# Mutating a nanobody against a SnoaL-like protein

The target was a SnoaL-like domain-containing protein from Alphaproteobacteria.

Target sequence: MREEAVMLSKDELIDLVEKRYFNVMDEGRLDETLECLAADCVWNIYPAGIVLKGRDDDIRAAFEDAMARYPKMWHGNFEWTVDEAAQRVAAVFDVRLTDTNGNETELSNAKLFRIEDGKFKRLDLYFSSSDSVVNAPD

Starting nanobody, numbered sequentially like the target: EVQLVESGGGLVQTGGSLRLSCTASGSILLMDLMGWYRQVPGTQYELVAGIDARRDTDYEDSVKGRFTISRDNAKNTLYLQMNSLKPEDTGMYYCAGRDVFTKPYSWGQGTQVTVSS

Predicted starting complex, target first:
Amino acid sequence: MREEAVMLSKDELIDLVEKRYFNVMDEGRLDETLECLAADCVWNIYPAGIVLKGRDDDIRAAFEDAMARYPKMWHGNFEWTVDEAAQRVAAVFDVRLTDTNGNETELSNAKLFRIEDGKFKRLDLYFSSSDSVVNAPD
Amino acid sequence: EVQLVESGGGLVQTGGSLRLSCTASGSILLMDLMGWYRQVPGTQYELVAGIDARRDTDYEDSVKGRFTISRDNAKNTLYLQMNSLKPEDTGMYYCAGRDVFTKPYSWGQGTQVTVSS
């Protein structure tokens, strides 16, 4: 006997990612942001190859650190690609980060969300950056 | 803002060992590059050893086989184990790290390493 997994519609998948995750994150609401994640979620960040394991472990610590470094965040101008059958969402979007000195940085990122039972099980972030080794102190 | 604090420097004789530590005021999970640099006053900074988020390492040729860089993300600490020290290893050693998003390198204040004959 097998129970059916929770399956979200296309519109529900977009709502989860845009409204319940990104918009809540931009309001600085850490605990509510993390409610979108499965407890064993893995978040990969490329090209650096950072791997964050566990909603309440690595991922929480990373969000706490990021929110402390960038007290003002904005994610918007989303372009969606959704595979409803696979429960996957890909988003291309703009990011604006404001640090504690008021300096703003703008990014264009892509993030792939793999959803199981209505929660993020895996996040793959591909961020744009003007950052390079030639910008390191010389 | 993440602050980096070095410790473990000192005076040691040729052939001796030192272990440098660099403790961050916050998480280093989002630092995609960390490293140790050294400088003799009036000279350029020299990368001694680097480690990325995958723990892949890179070493200056003169320290290969003698120095080992490592990172402990749970303790928010970067290490440099320095063995078989030589007088030319003398200098001020700085910890540096770069977060994956937008910040330039964060630098520590340095710890002095002096290797006597």

Every structure and outcome here came from computation, and no affinity was measured.

## Candidate 1: L29N/K103R

L29 in the nanobody's CDR1 lay against target L52 and D58, while K103 in CDR3 had no steady partner. Predicted binding was reduced, and the nanobody could not be placed reliably. Polar asparagine may have been a poor replacement for leucine beside target L52.

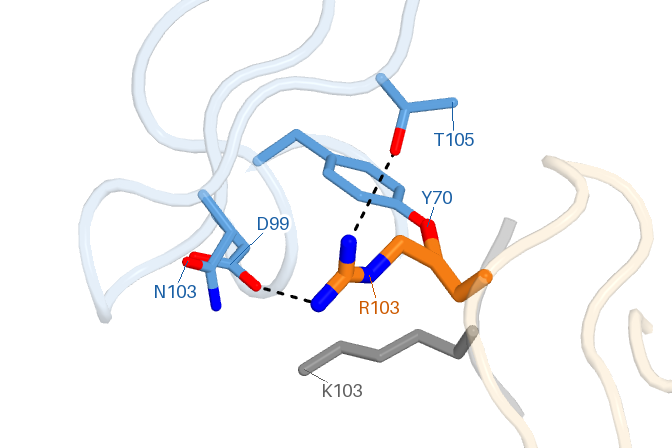
K103R near target Y70, D99, N103 and T105, with the old side chain gray, the new one orange and target residues blue. In every panel, a dashed line is a polar contact in that particular model; the text goes by what most predictions agree on, which may be fewer bonds.

## Candidate 2: A53Q/Y105L

In CDR2, A53 touched target I50, whereas the binder's Y105 made no lasting contact. Computed binding went down. The pose was uncertain, but glutamine may have been too long and polar for a spot next to isoleucine.

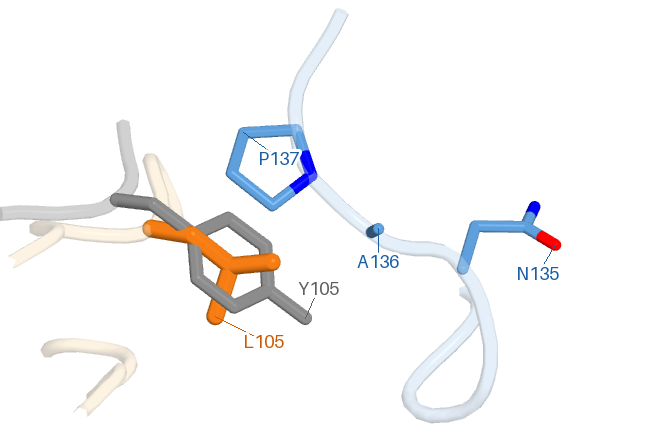
Y105L with target N135, A136 and P137.

## Candidate 3: R54H/F101V

The binder's R54 hydrogen-bonded to the backbone of target P47 and A48 and touched G49. Its F101, in CDR3, rested against target Y70 and L97. These mutations were expected to hurt, and no dependable complex emerged. Both shortened a contacting side chain, so either might have left its partners out of reach.

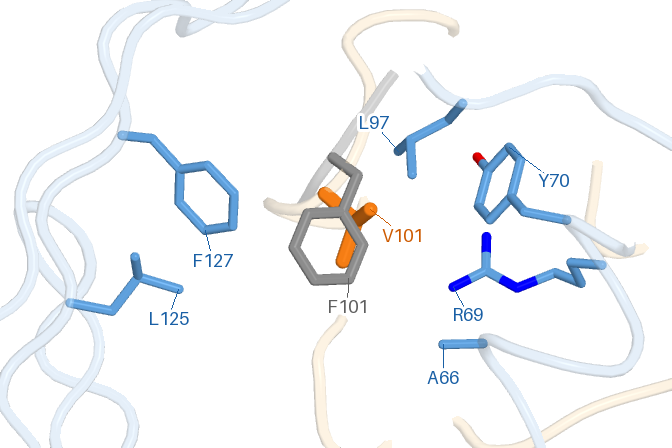
F101V with target Y70, L97, L125 and F127.

## Candidate 4: L30F/Y105F

L30 in CDR1 met target A62, and the binder's Y105 was again changed. Predicted binding fell sharply, leaving the pose unresolved. A rigid ring at position 30 could have crowded the helix carrying A62, though the hydroxyl lost at 105 may also have mattered.

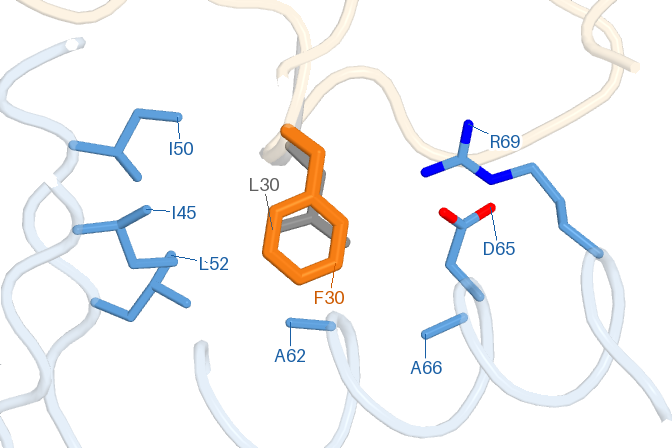
L30F with target I50, L52, A62 and D65.

## Candidate 5: A53Y/F101Y

This candidate enlarged A53, beside target I50, and added a hydroxyl to F101, beside target Y70 and L97. It was expected to reduce affinity greatly. With no trustworthy pose, excess bulk at 53 and a buried polar group at 101 were only possible explanations.

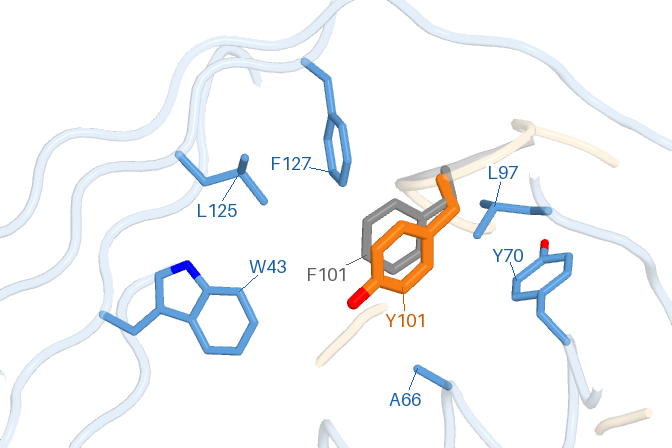
F101Y with target W43, Y70, L97 and F127.

## Candidate 6: R54Y/F101E

Tyrosine replaced the arginine that bonded to the target's P47–A48 backbone, and glutamate replaced the ring against target Y70 and L97. Computed binding dropped steeply, and the model found no convincing placement. Burying a charge among hydrophobic side chains is costly, and tyrosine probably could not reproduce arginine's hydrogen bonds.

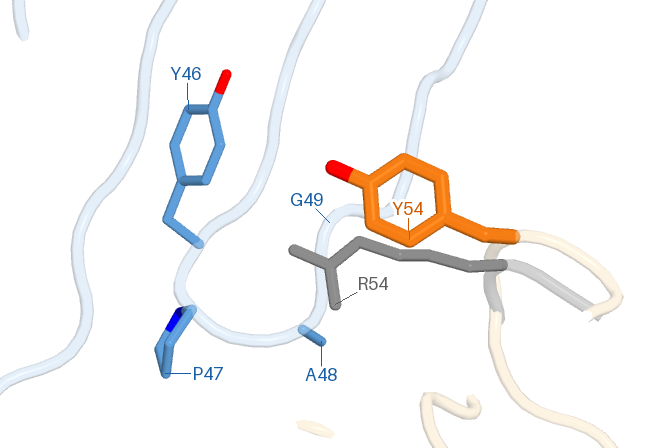
R54Y with target Y46, P47, A48 and G49.

## Candidate 7: T102M/P104D

In CDR3, T102 hydrogen-bonded to target Y70 and touched target T105, while P104 had no stable contact. Predicted binding was greatly improved, and this candidate became the parent sequence.

M102 lay against target Y70, D99 and T105, and F101 gained target I45, L107 and L125. However, R54 lost its bond to A48, and D104 sat near the like-charged target D99. Removing proline may have let CDR3 seat F101 more deeply, but the two mutations' contributions could not be separated.

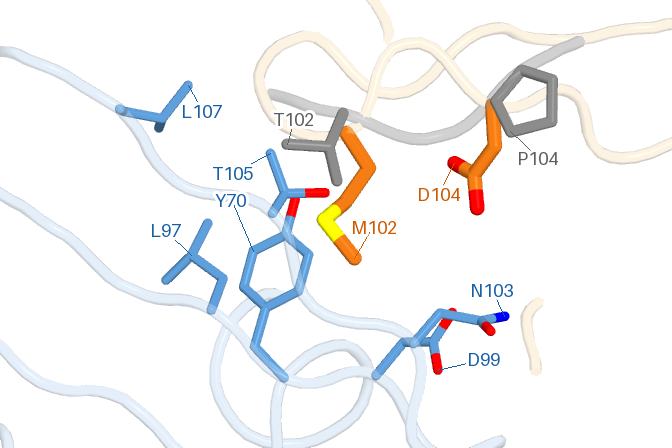
T102M/P104D with target Y70, L97, D99 and T105.

## Candidate 8: S27N/F101L

S27 in CDR1 touched target D65, and F101 now nestled among target I45, Y70, L97, L107, L125 and F127. The pair was expected to hurt badly and gave no reliable pose. Leucine kept the hydrophobic character but perhaps filled the site less well than a flat ring.

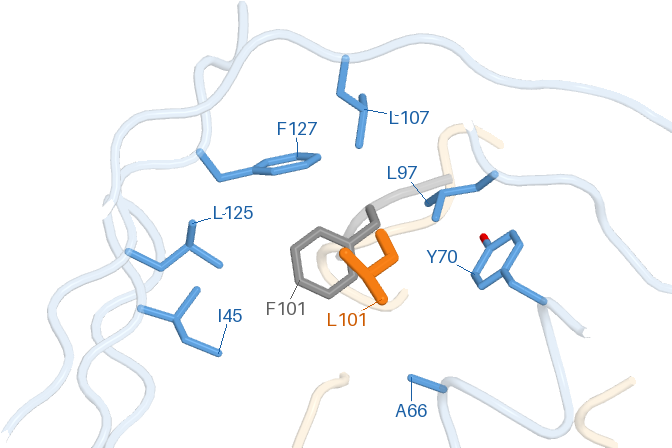
F101L with target I45, Y70, L97, L125 and F127.

## Candidate 9: L30M/Y105Q

The binder's L30 contacted target A62, and its Y105 had come to rest against target A136. Computed binding went far down. No pose was credible enough to show whether the more flexible methionine or the missing ring was responsible.

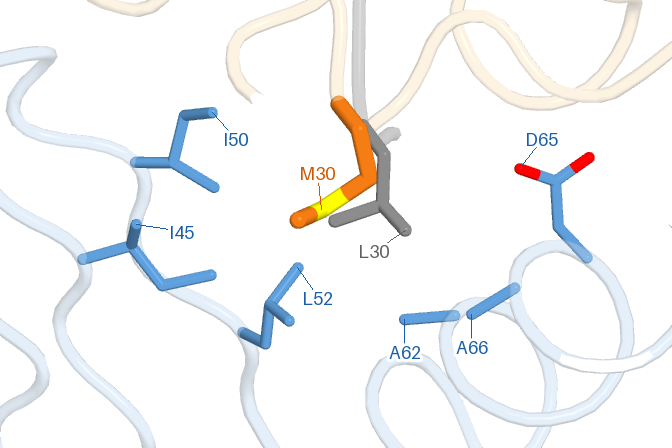
L30M with target I50, L52, A62 and A66.

## Candidate 10: S27T/D99Y

S27 touched target D65. The binder's D99, in CDR3, formed a salt bridge with target R69 and a hydrogen bond with target Y70. The mutations were expected to enhance affinity, and both were carried into the parent sequence.

T27 reached target A61 as well as D65, plausibly through its added methyl group. Y99 lay against R69 and hydrogen-bonded to it, while D104 picked up a bond to Y70. F101 lost I45 and L107, and M102 lost target D99. An aromatic ring suits arginine's flat, charged end, which may have compensated for the lost salt bridge.

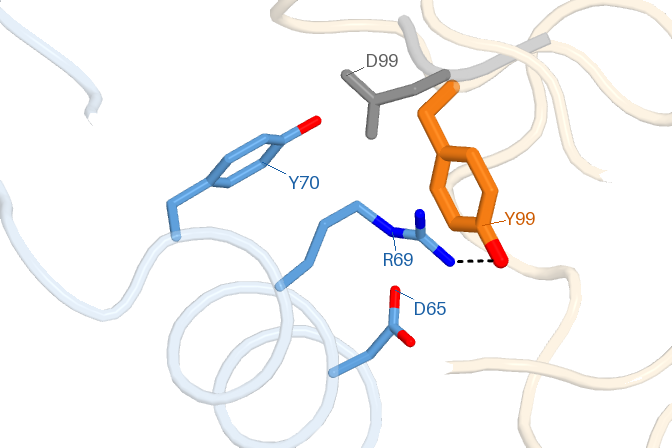
D99Y with target D65, R69 and Y70.

## Candidate 11: R54T/Y99M

R54 bonded to the backbone of target P47 and touched G49, while Y99 bonded to and leaned on target R69. Predicted binding was much reduced.

T54 and M99 still touched G49 and R69, respectively, but neither kept its hydrogen bond. F101 and D104 also lost target Y70. Contact alone apparently did not replace these polar interactions.

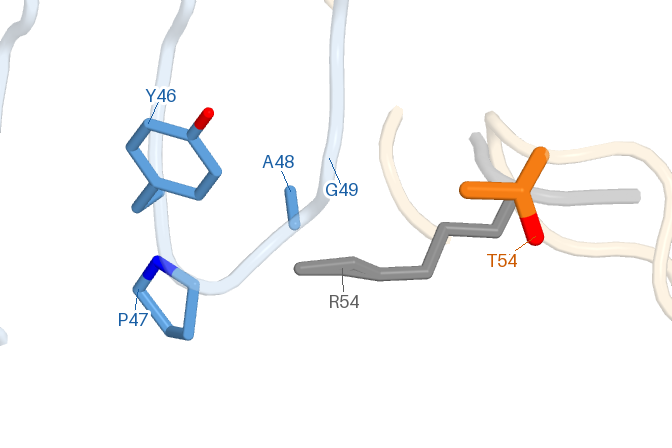
R54T with target P47, A48 and G49.

## Candidate 12: T27R/V100W

T27 contacted target A61 and D65, and V100 in CDR3 sat against target I50 and F127. A large loss of affinity was predicted.

R27 kept only A61. W100 additionally reached target I45 and L125, but the nanobody shifted: F101 lost target L97, and M102 lost both L97 and Y70. Tryptophan may have won its extra contacts by displacing its neighbors.

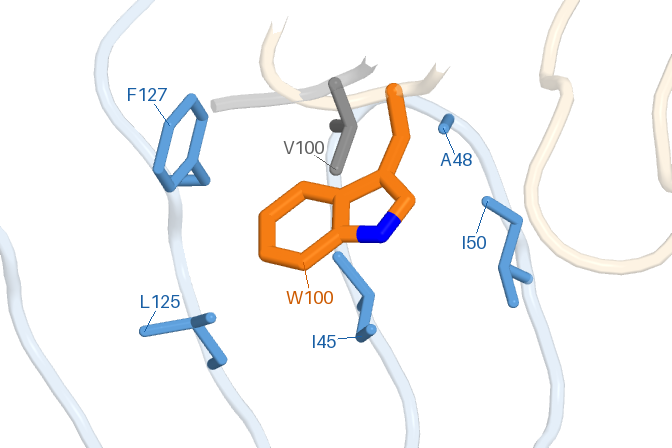
V100W with target I45, I50, L125 and F127.

## Candidate 13: L29I/R98K

L29 lay against target L52 and D58, and R98 in CDR3 formed a salt bridge with target D131. Computed binding went down markedly.

I29 kept its partners and added target A62, but K98 held no steady contact. T27 lost target A61, and F101 and M102 lost target L97. Lysine preserved the charge, yet may have lacked the reach and bonding geometry of arginine.

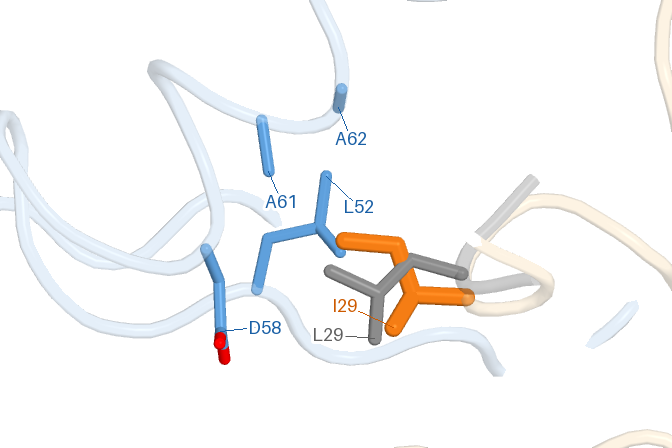
L29I with target L52, D58, A61 and A62.

## Candidate 14: L33M/V100N

L33 in CDR1 had no consistent partner, whereas V100 touched target I50 and F127. This combination was expected to hurt.

M33 reached target V134, but N100 kept only F127, and F101 lost target Y70. A polar amide probably suited this hydrophobic patch less well than valine.

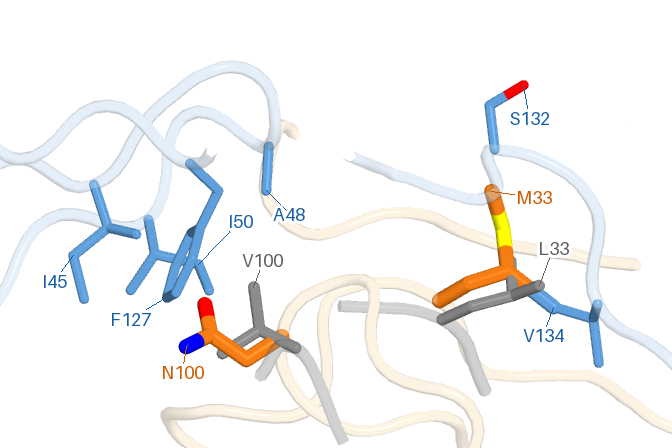
L33M/V100N with target I50, F127 and V134.

## Candidate 15: M102T/S106D

M102 contacted target Y70, L97, N103 and T105, while S106 in CDR3 only grazed target R69. Predicted binding was improved, and both mutations were kept.

The restored T102 again hydrogen-bonded to Y70 and touched T105, and D106 formed a salt bridge with R69. Binder V2, L30 and Y99 gained target R69, I50 and Y70, respectively, although F101 lost Y70 and L97 and R54 lost G49. The new polar interactions plausibly outweighed those losses, and methionine appeared dispensable in this setting.

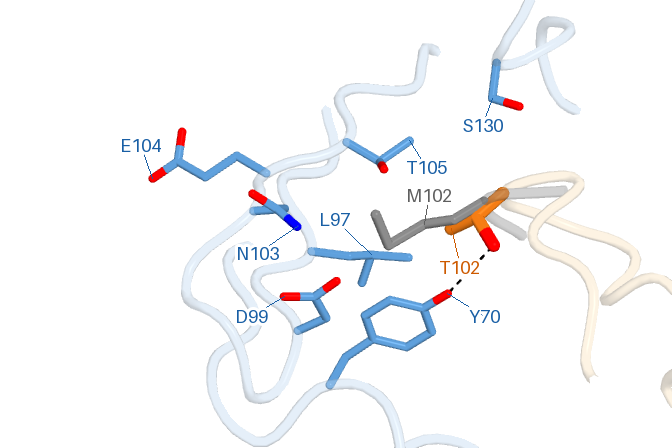
M102T with target Y70, L97, N103 and T105.

## The resulting design

Candidate 15 was the best overall, carrying S27T/D99Y/P104D/S106D relative to the start. Its predicted binding was far better than the starting nanobody's, and its interface was modelled with confidence.

Final sequence: EVQLVESGGGLVQTGGSLRLSCTASGTILLMDLMGWYRQVPGTQYELVAGIDARRDTDYEDSVKGRFTISRDNAKNTLYLQMNSLKPEDTGMYYCAGRYVFTKDYDWGQGTQVTVSS

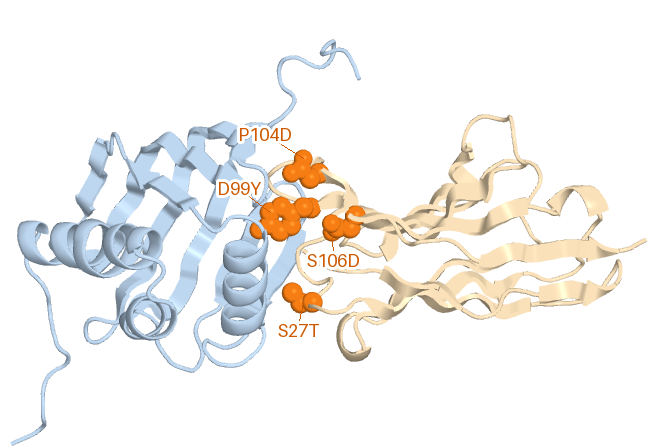
The whole final complex, with the target pale blue, the binder pale orange and side chains that differ from the start as orange spheres.

## What the target wants from a binder

The predictions favored a compact hydrophobic residue at binder position 100 and a plain aromatic ring at 101, with V100 and F101 covering target I45, I50, L125 and F127. Around target R69 and Y70, they favored tyrosine at 99, aspartate at 106 to pair with R69, and T102 and D104 to hydrogen-bond to Y70.

In CDR1, the preferred residues were a small threonine at 27, against target A61 and D65, and leucines at 29 and 30, against target I50, L52, D58 and A62. In CDR2, they were alanine at 53, beside I50, and arginine at 54, reaching the target's P47–A48 backbone.

The predictions argued against bulk at 53 or 100, polar side chains at 29, 100 or 101, and replacing F101, R54 or R98. Even conservative swaps appeared in candidates with much weaker computed binding. Because mutations always came in pairs, these preferences remain inferences about the individual positions.